Client: The target is a bacterial BLUF domain-containing protein: MHHIIYLSLAVKPFTSEQLEKLLAVARRRNTELAITGILFYGNERFLQVLEGEEEAVRAVYASIKRDPRHQNIITYANKPITQRAFTLP

The starting nanobody, numbered sequentially like the target, is: QVQLVESGGGLVQAGGSLRLSCAASGATSGIAARTWFRQAPGKEREFVAAVILAIGFTTYLPSVKGRFTISRDNAKNTVYLQMSSLKPEDTAVYYCGGLRGYDYYEGGKPDYWGQGTQVTVSS

Consultant: All structures, and all verdicts on whether binding rises, falls or holds, are computed rather than measured.

Client: What does A50E/Y105D do to the nanobody?

Consultant: The predicted effect is negative. A50 in CDR2 grazes target F40, and Y105 in CDR3 grazes target Y41. With both replaced, no reliable pose emerges. Acidic side chains may be unwelcome beside these aromatic rings, but that is only an inference. The starting design stays.

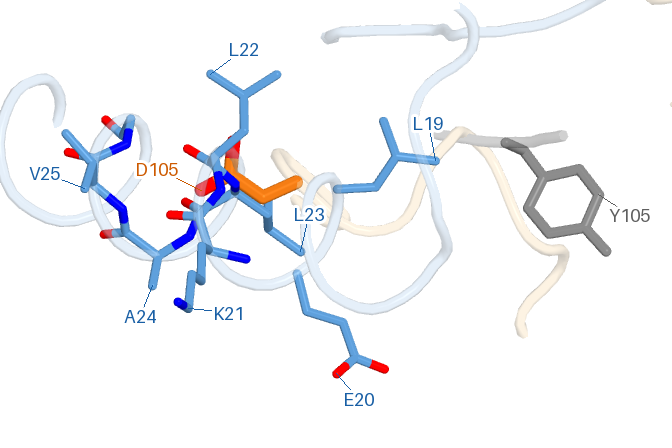
Y105D laid onto the earlier pose near target L19 to A26, with old side chains gray, new ones orange and target residues blue. Throughout, dashed lines are the polar contacts of just the one model drawn; the text goes by what most predictions agree on, which may be fewer bonds.

Client: How about Y102M/D103T/Y104S/G107N, all in CDR3?

Consultant: This is a predicted gain, and it becomes the best design so far. Where Y102 only skimmed the surface, flexible M102 lies against target L23, A26, L39 and P89 and makes a backbone hydrogen bond to R27. The pose shifts, bringing binder R100 onto target L88 and binder Y105 onto target F40 and Y41. This apparently outweighs losing D103's salt bridge to target R27 and Y104's hold on target L39 and F40. T103, S104 and N107 touch only lightly, and no single replacement can take the credit.

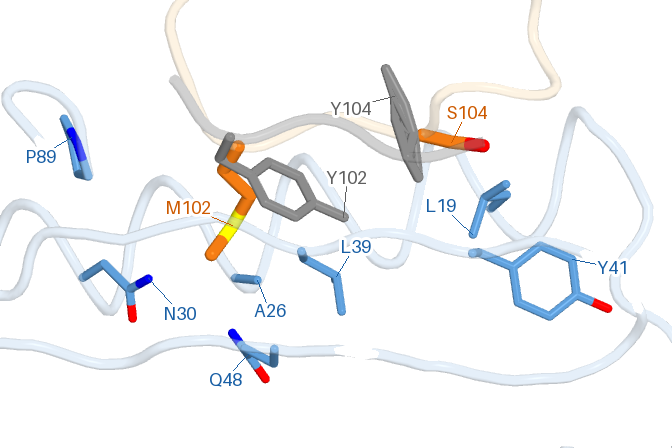
Y102M and Y104S with target L19, A26, N30, L39, Y41, Q48 and P89.

Client: And R100T/M102S/T103D/E106Q?

Consultant: Predicted affinity decreases, so none is kept. The variant removes R100, which rests on target L88, and M102, which covers the patch around target L23 and L39. It also alters E106, which hydrogen-bonds to the backbone of target N43. Its pose is too uncertain to show which replacement matters.

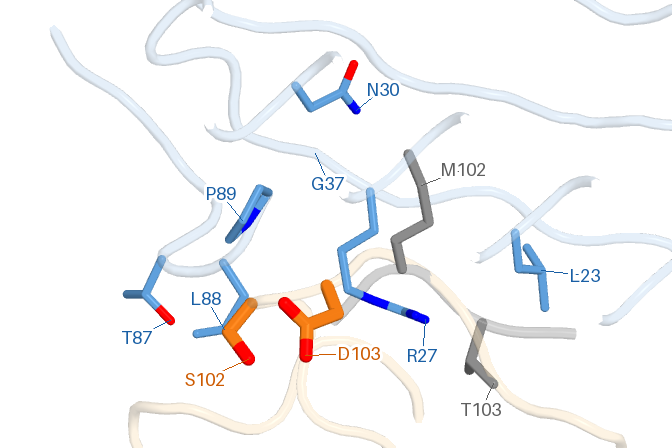
M102S and T103D laid onto the earlier pose near target L23, R27, L88 and P89.

Client: What happens with F57W in CDR2?

Consultant: It brings a large predicted gain and is carried forward. F57 rests on target L47, while W57 reaches both L47 and F40. The broader indole ring probably covers this hydrophobic strand surface more fully. Binder M102 loses its backbone hydrogen bond to target R27, apparently an affordable price.

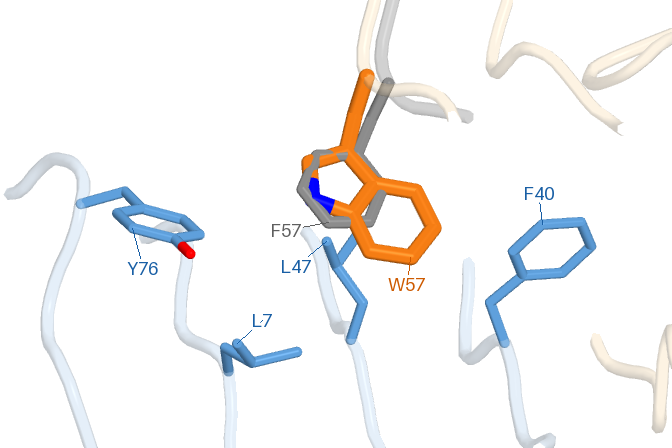
F57W with target L7, F40, L47 and Y76.

Client: What about Y105H?

Consultant: That is expected to reduce affinity. Y105 lies along target F40, Y41 and G42. Histidine keeps the backbone hydrogen bond with Y41 but stops packing against it, and trades a hydrogen bond to G42's backbone for one to N43's. Binder T103 also loses its backbone bond with target Y41. New contacts from binder W57 and T59 do not compensate, suggesting that the larger ring seats the loop better. Y105 stays.

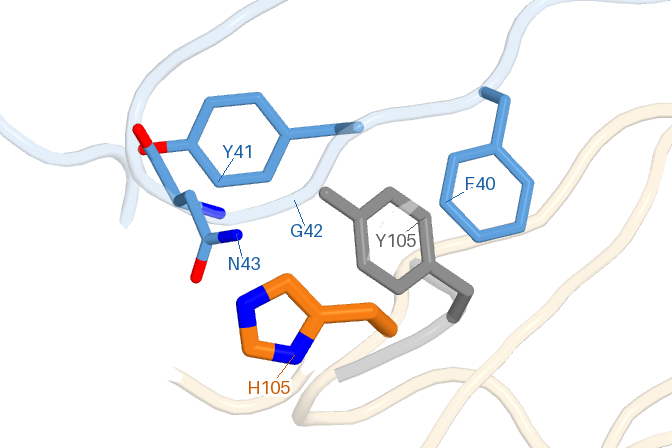
Y105H with target F40, Y41, G42 and N43.

Client: How does R34M/P110Y fare?

Consultant: The pair is predicted to be advantageous and joins the best design so far. Neither position 34 in CDR1 nor 110 in CDR3 touches the target steadily, before or after. Elsewhere, binder I52 gains target L47, and binder M102 gains target I38 and recovers its bond to R27, while binder S104 and E106 lose contacts. An effect on loop shape is possible, but the contacts do not really explain the result.

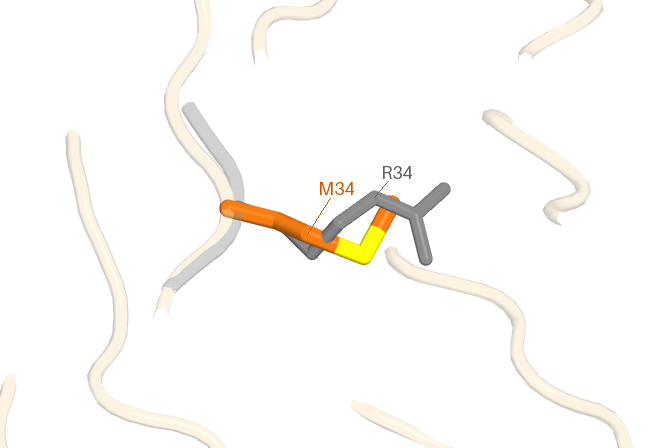
R34M, with no target residue close enough to be drawn.

Client: What is the verdict on W57F/E106I?

Consultant: A large predicted loss, so both are dropped. Phenylalanine at 57 keeps target L47 but exchanges F40 for Y76. I106 packs against target Y41, which E106 only brushed. The pose shifts, however, and binder T103 loses target F40 and its backbone hydrogen bonds with L39 and Y41. A new hydrophobic contact seems poor compensation for that pairing.

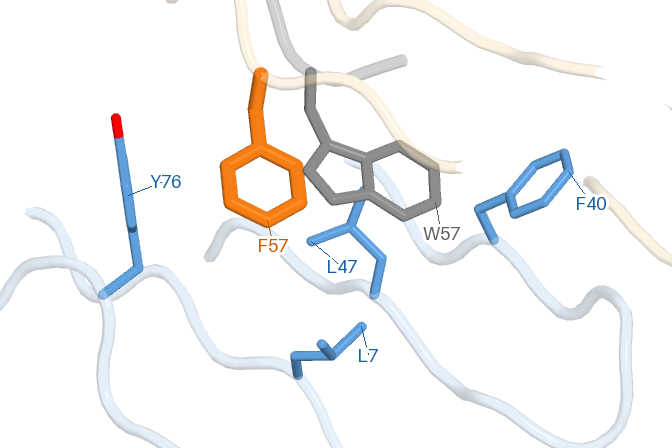
W57F with target L7, F40, L47 and Y76.

Client: And A50G/S104F?

Consultant: Predicted affinity decreases sharply, and the variant is set aside. F104 reaches target helix residues L19 and L23, where serine had little contact, but G50 lacks the methyl group that A50 rests on target F40. Losing that close fit, loosening CDR2 with glycine or crowding CDR3 with a ring could each contribute.

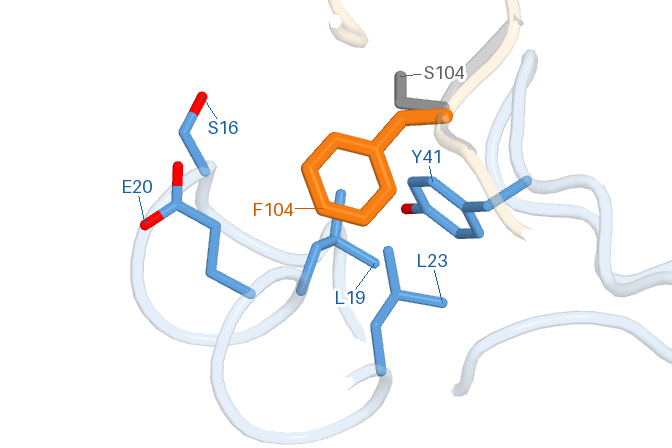
S104F with target S16, L19, E20, L23 and Y41.

Client: What does W57F/M102Y give?

Consultant: The predicted effect is strongly negative, so neither is adopted. Y102 retains much of methionine's packing and hydrogen-bonds to target N30 and Q48, though no longer to R27. F57 again lets go of target F40, the pose moves, and binder T103 loses F40 and its backbone bond with target Y41. The resemblance to the previous W57F variant points toward position 57, without clearing the tyrosine.

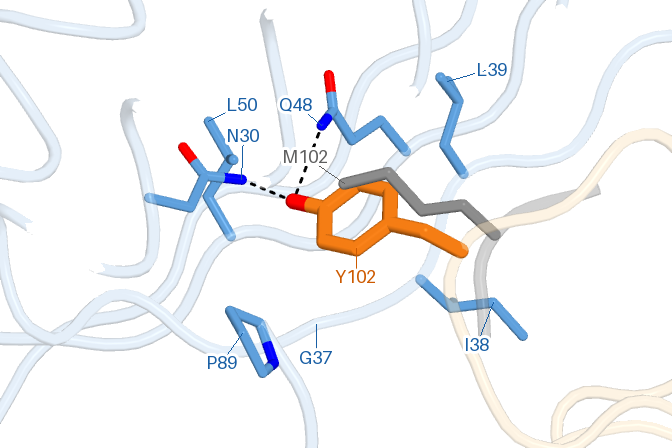
M102Y with target N30, G37, I38, L39, Q48, L50 and P89.

Client: How about S29Q/A54Y?

Consultant: These are predicted to be very damaging and are not kept. In CDR1, S29 has only a glancing contact with target T87, and glutamine has no steady one. In CDR2, A54 sits against target F86, whereas tyrosine lies on A85 instead, perhaps because the ring cannot fit where the methyl does. Binder M102 also loses target I38 and its bond to R27.

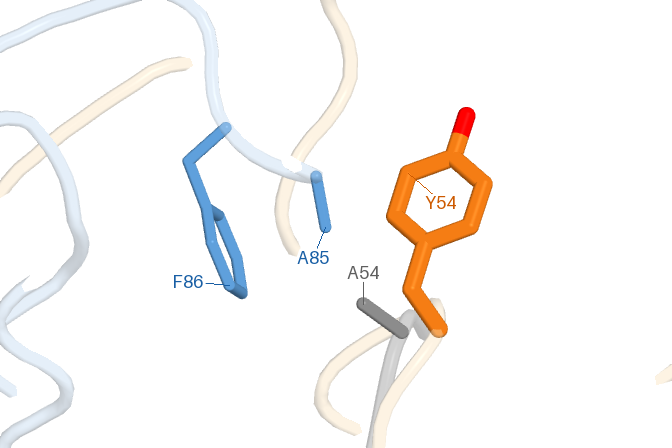
A54Y with target A85 and F86.

Client: What happens with S104D/Y105H?

Consultant: Predicted affinity falls steeply, and both are discarded. D104 puts a charge near target L19 and L23 while scarcely engaging them. H105 merely brushes target Y41, giving up tyrosine's packing and hydrogen bonds along F40 to G42. Since Y105H alone was a milder predicted loss in an earlier design, the aspartate may add to the damage.

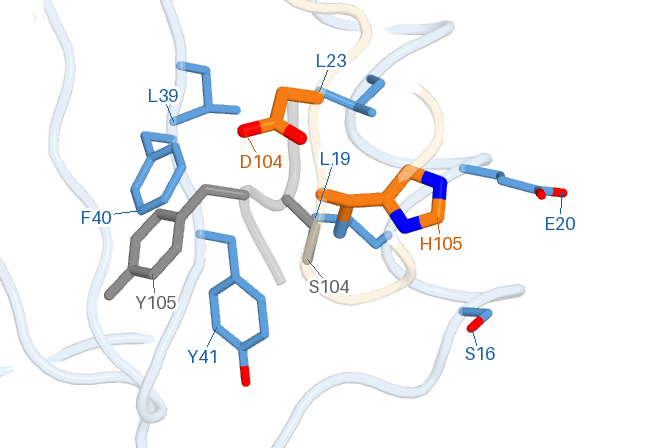
Y105H and S104D, with the old binder laid onto the new pose, near target L19, L23, F40 and Y41.

Client: And I52F by itself?

Consultant: It is expected to reduce affinity greatly, so isoleucine stays. I52 in CDR2 nestles among target I38, F40, L47 and F86. With phenylalanine there is no dependable pose to inspect, but a rigid ring is plausibly too bulky for that space.

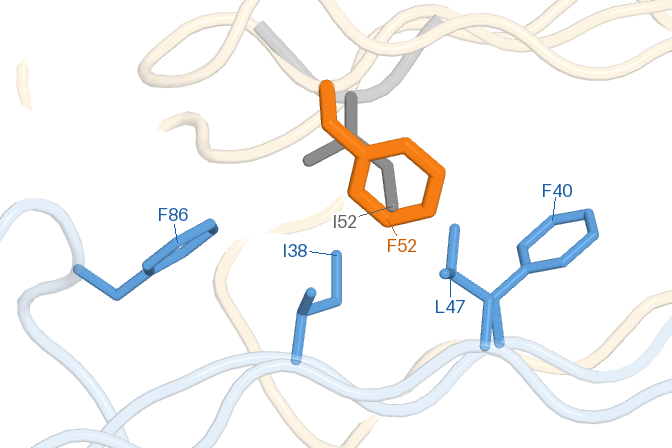
I52F with target I38, F40, L47 and F86.

Client: What about T103V/Y105V?

Consultant: This is a large predicted loss and goes no further. T103 pairs its backbone with target L39 and Y41, and Y105 continues along F40 to G42. Valine could in principle keep the backbone bonds, but it lacks threonine's hydroxyl and tyrosine's ring. The variant cannot be placed with confidence, so the cause remains open.

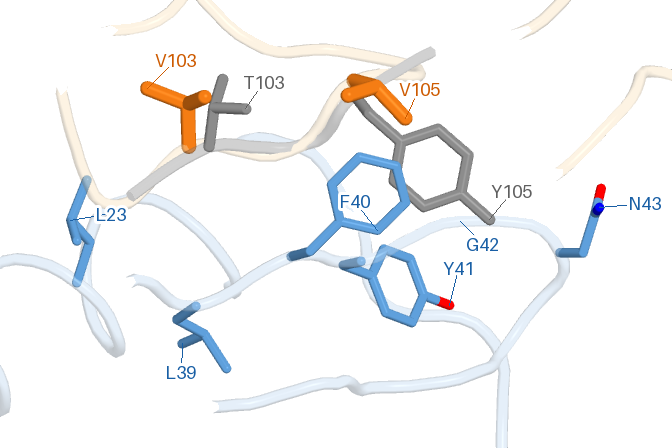
T103V and Y105V with target L23, L39, F40, Y41, G42 and N43.

Client: How does W57F/M102S do?

Consultant: The predicted effect is heavily negative, leaving the best design so far unchanged. S102 gives up methionine's hydrophobic patch, touching target L88 and hydrogen-bonding to the backbones of L39 and P89. As the pose shifts, target F40 loses contact with binder position 57 and with A33, I52 and L99, although framework F47 reaches it. Breaking up that cluster is a likely cause.

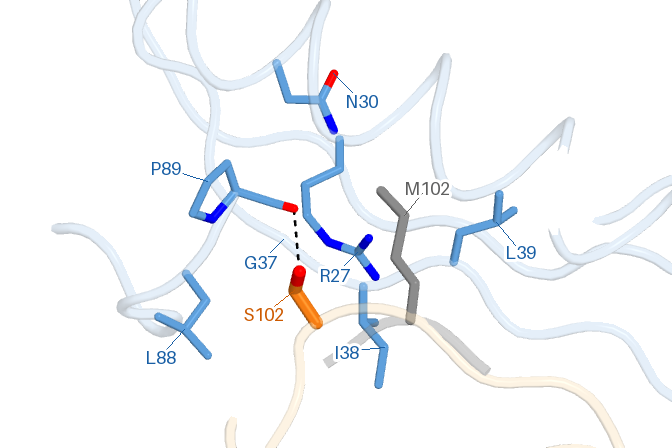
M102S with target R27, N30, G37, I38, L39, L88 and P89.

Client: And M102S/T103G?

Consultant: Predicted affinity increases, and this becomes the best design so far. S102 covers less surface than methionine, but rests on target L39 and hydrogen-bonds to its backbone. G103 gives up threonine's contact with target F40 yet keeps the backbone pairing with L39 and Y41. Binder S104 regains a hydrogen bond to target Y41's backbone, and binder E106 settles on target G42. Small residues may let the loop lie closer along the strand. Serine at 102 can thus work in this setting, with G103 and W57 present.

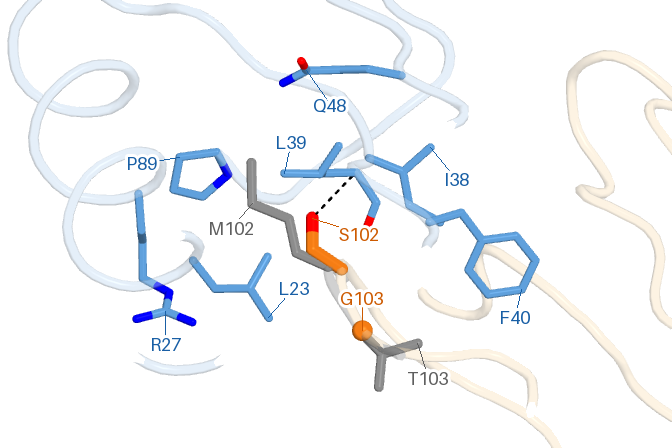
M102S and T103G with target L23, R27, I38, L39, F40, Q48 and P89.

Client: What does I52M do?

Consultant: It is predicted to be severely damaging and is not retained. Methionine touches the same target residues as isoleucine, I38, F40, L47 and F86, so the contacts do not explain the drop. Together with I52F, it suggests that the site prefers isoleucine's compact, branched shape and that hydrophobicity alone is insufficient.

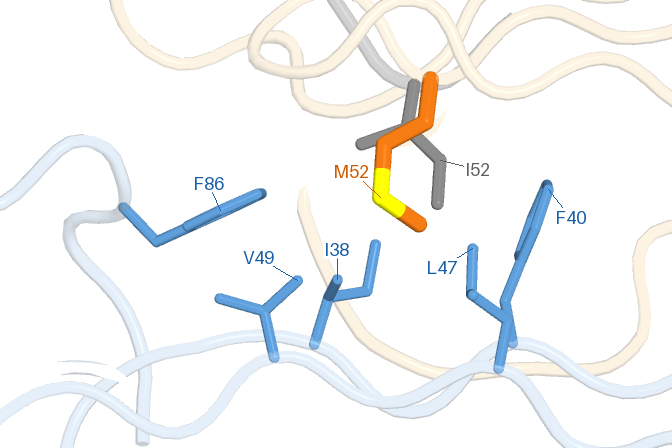
I52M with target I38, F40, L47, V49 and F86.

Client: How about A54F/W57F?

Consultant: A large predicted loss follows, so A54 and W57 remain. Like tyrosine earlier, F54 leaves target F86 for A85. F57 keeps target L47 but loses F40, as does binder A50. Both replacements withdraw contacts from the target's aromatic rings, and either could be responsible.

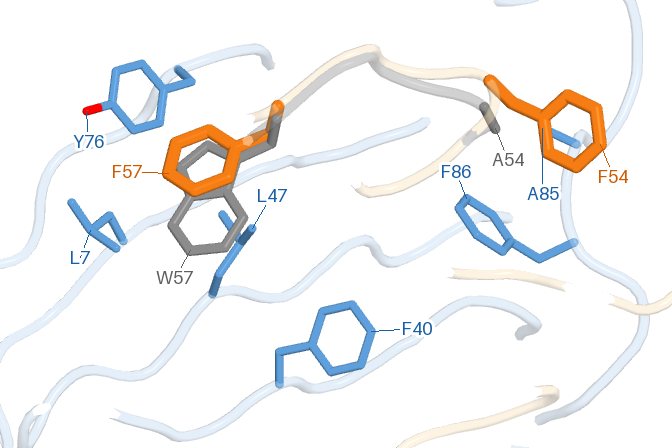
W57F and A54F with target L7, F40, L47, Y76, A85 and F86.

Client: And S104Y/E106D?

Consultant: The pair is expected to reduce affinity substantially and is left out. Y104 packs against target I38 and F40 and pairs its backbone with L39 and Y41, while the shorter D106 keeps G42 and makes a backbone bond with Y41. Lost are the hydrogen bonds from S104 to target Y41's backbone and from E106 to target N43's. The loop may be sliding into a less favorable register along the strand.

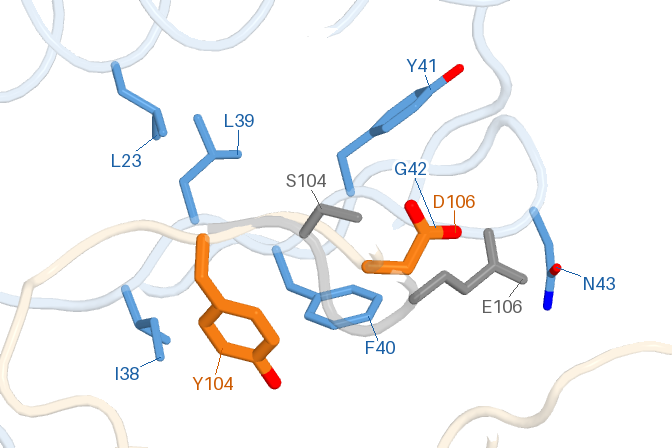
S104Y and E106D with target L23, I38, L39, F40, Y41, G42 and N43.

Client: Which design comes out best overall?

Consultant: The one carrying R34M/F57W/Y102S/D103G/Y104S/G107N/P110Y relative to the start. It shows a large predicted gain and a confidently modelled interface: QVQLVESGGGLVQAGGSLRLSCAASGATSGIAAMTWFRQAPGKEREFVAAVILAIGWTTYLPSVKGRFTISRDNAKNTVYLQMSSLKPEDTAVYYCGGLRGSGSYENGKYDYWGQGTQVTVSS

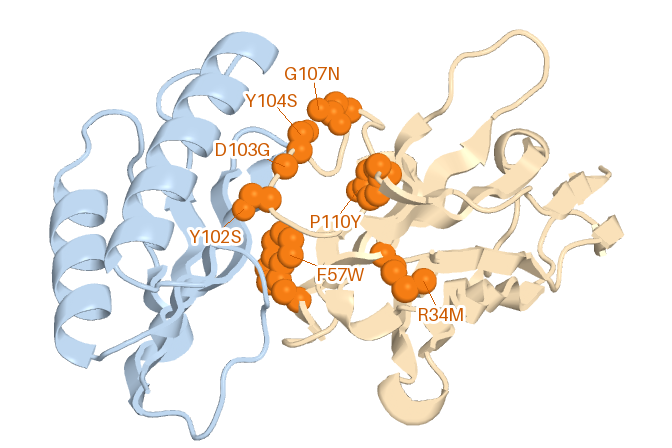
The final complex, with the target pale blue, the binder pale orange and side chains that differ from the start as orange spheres.

Client: So what does this target want from a binder?

Consultant: The predictions favor close hydrophobic coverage of target F40 and its neighbors I38, L47 and F86. Binder W57 and I52 have the clearest support, since each was examined alone: a broad indole at 57 and a compact, branched side chain at 52. A33, A50 and L99 complete the cluster around target F40, while A32 and A54 meet target F86, and I55 meets target I5.

They also favor a CDR3 that hydrogen-bonds along the target's backbone from L39 to N43, with small S102, G103 and S104, the ring of Y105, and E106 reaching the far end. M34 and Y110 help as a pair, without steady target contact.

The predictions argue against phenylalanine at 57, phenylalanine or methionine at 52, and histidine at 105. With less certainty, because these came in combinations, they disfavor rings at 54, bulk or charge at 104, and glycine or glutamate at 50. Extra contacts elsewhere generally do not pay in these models when the F40 cluster or the backbone pairing is disturbed.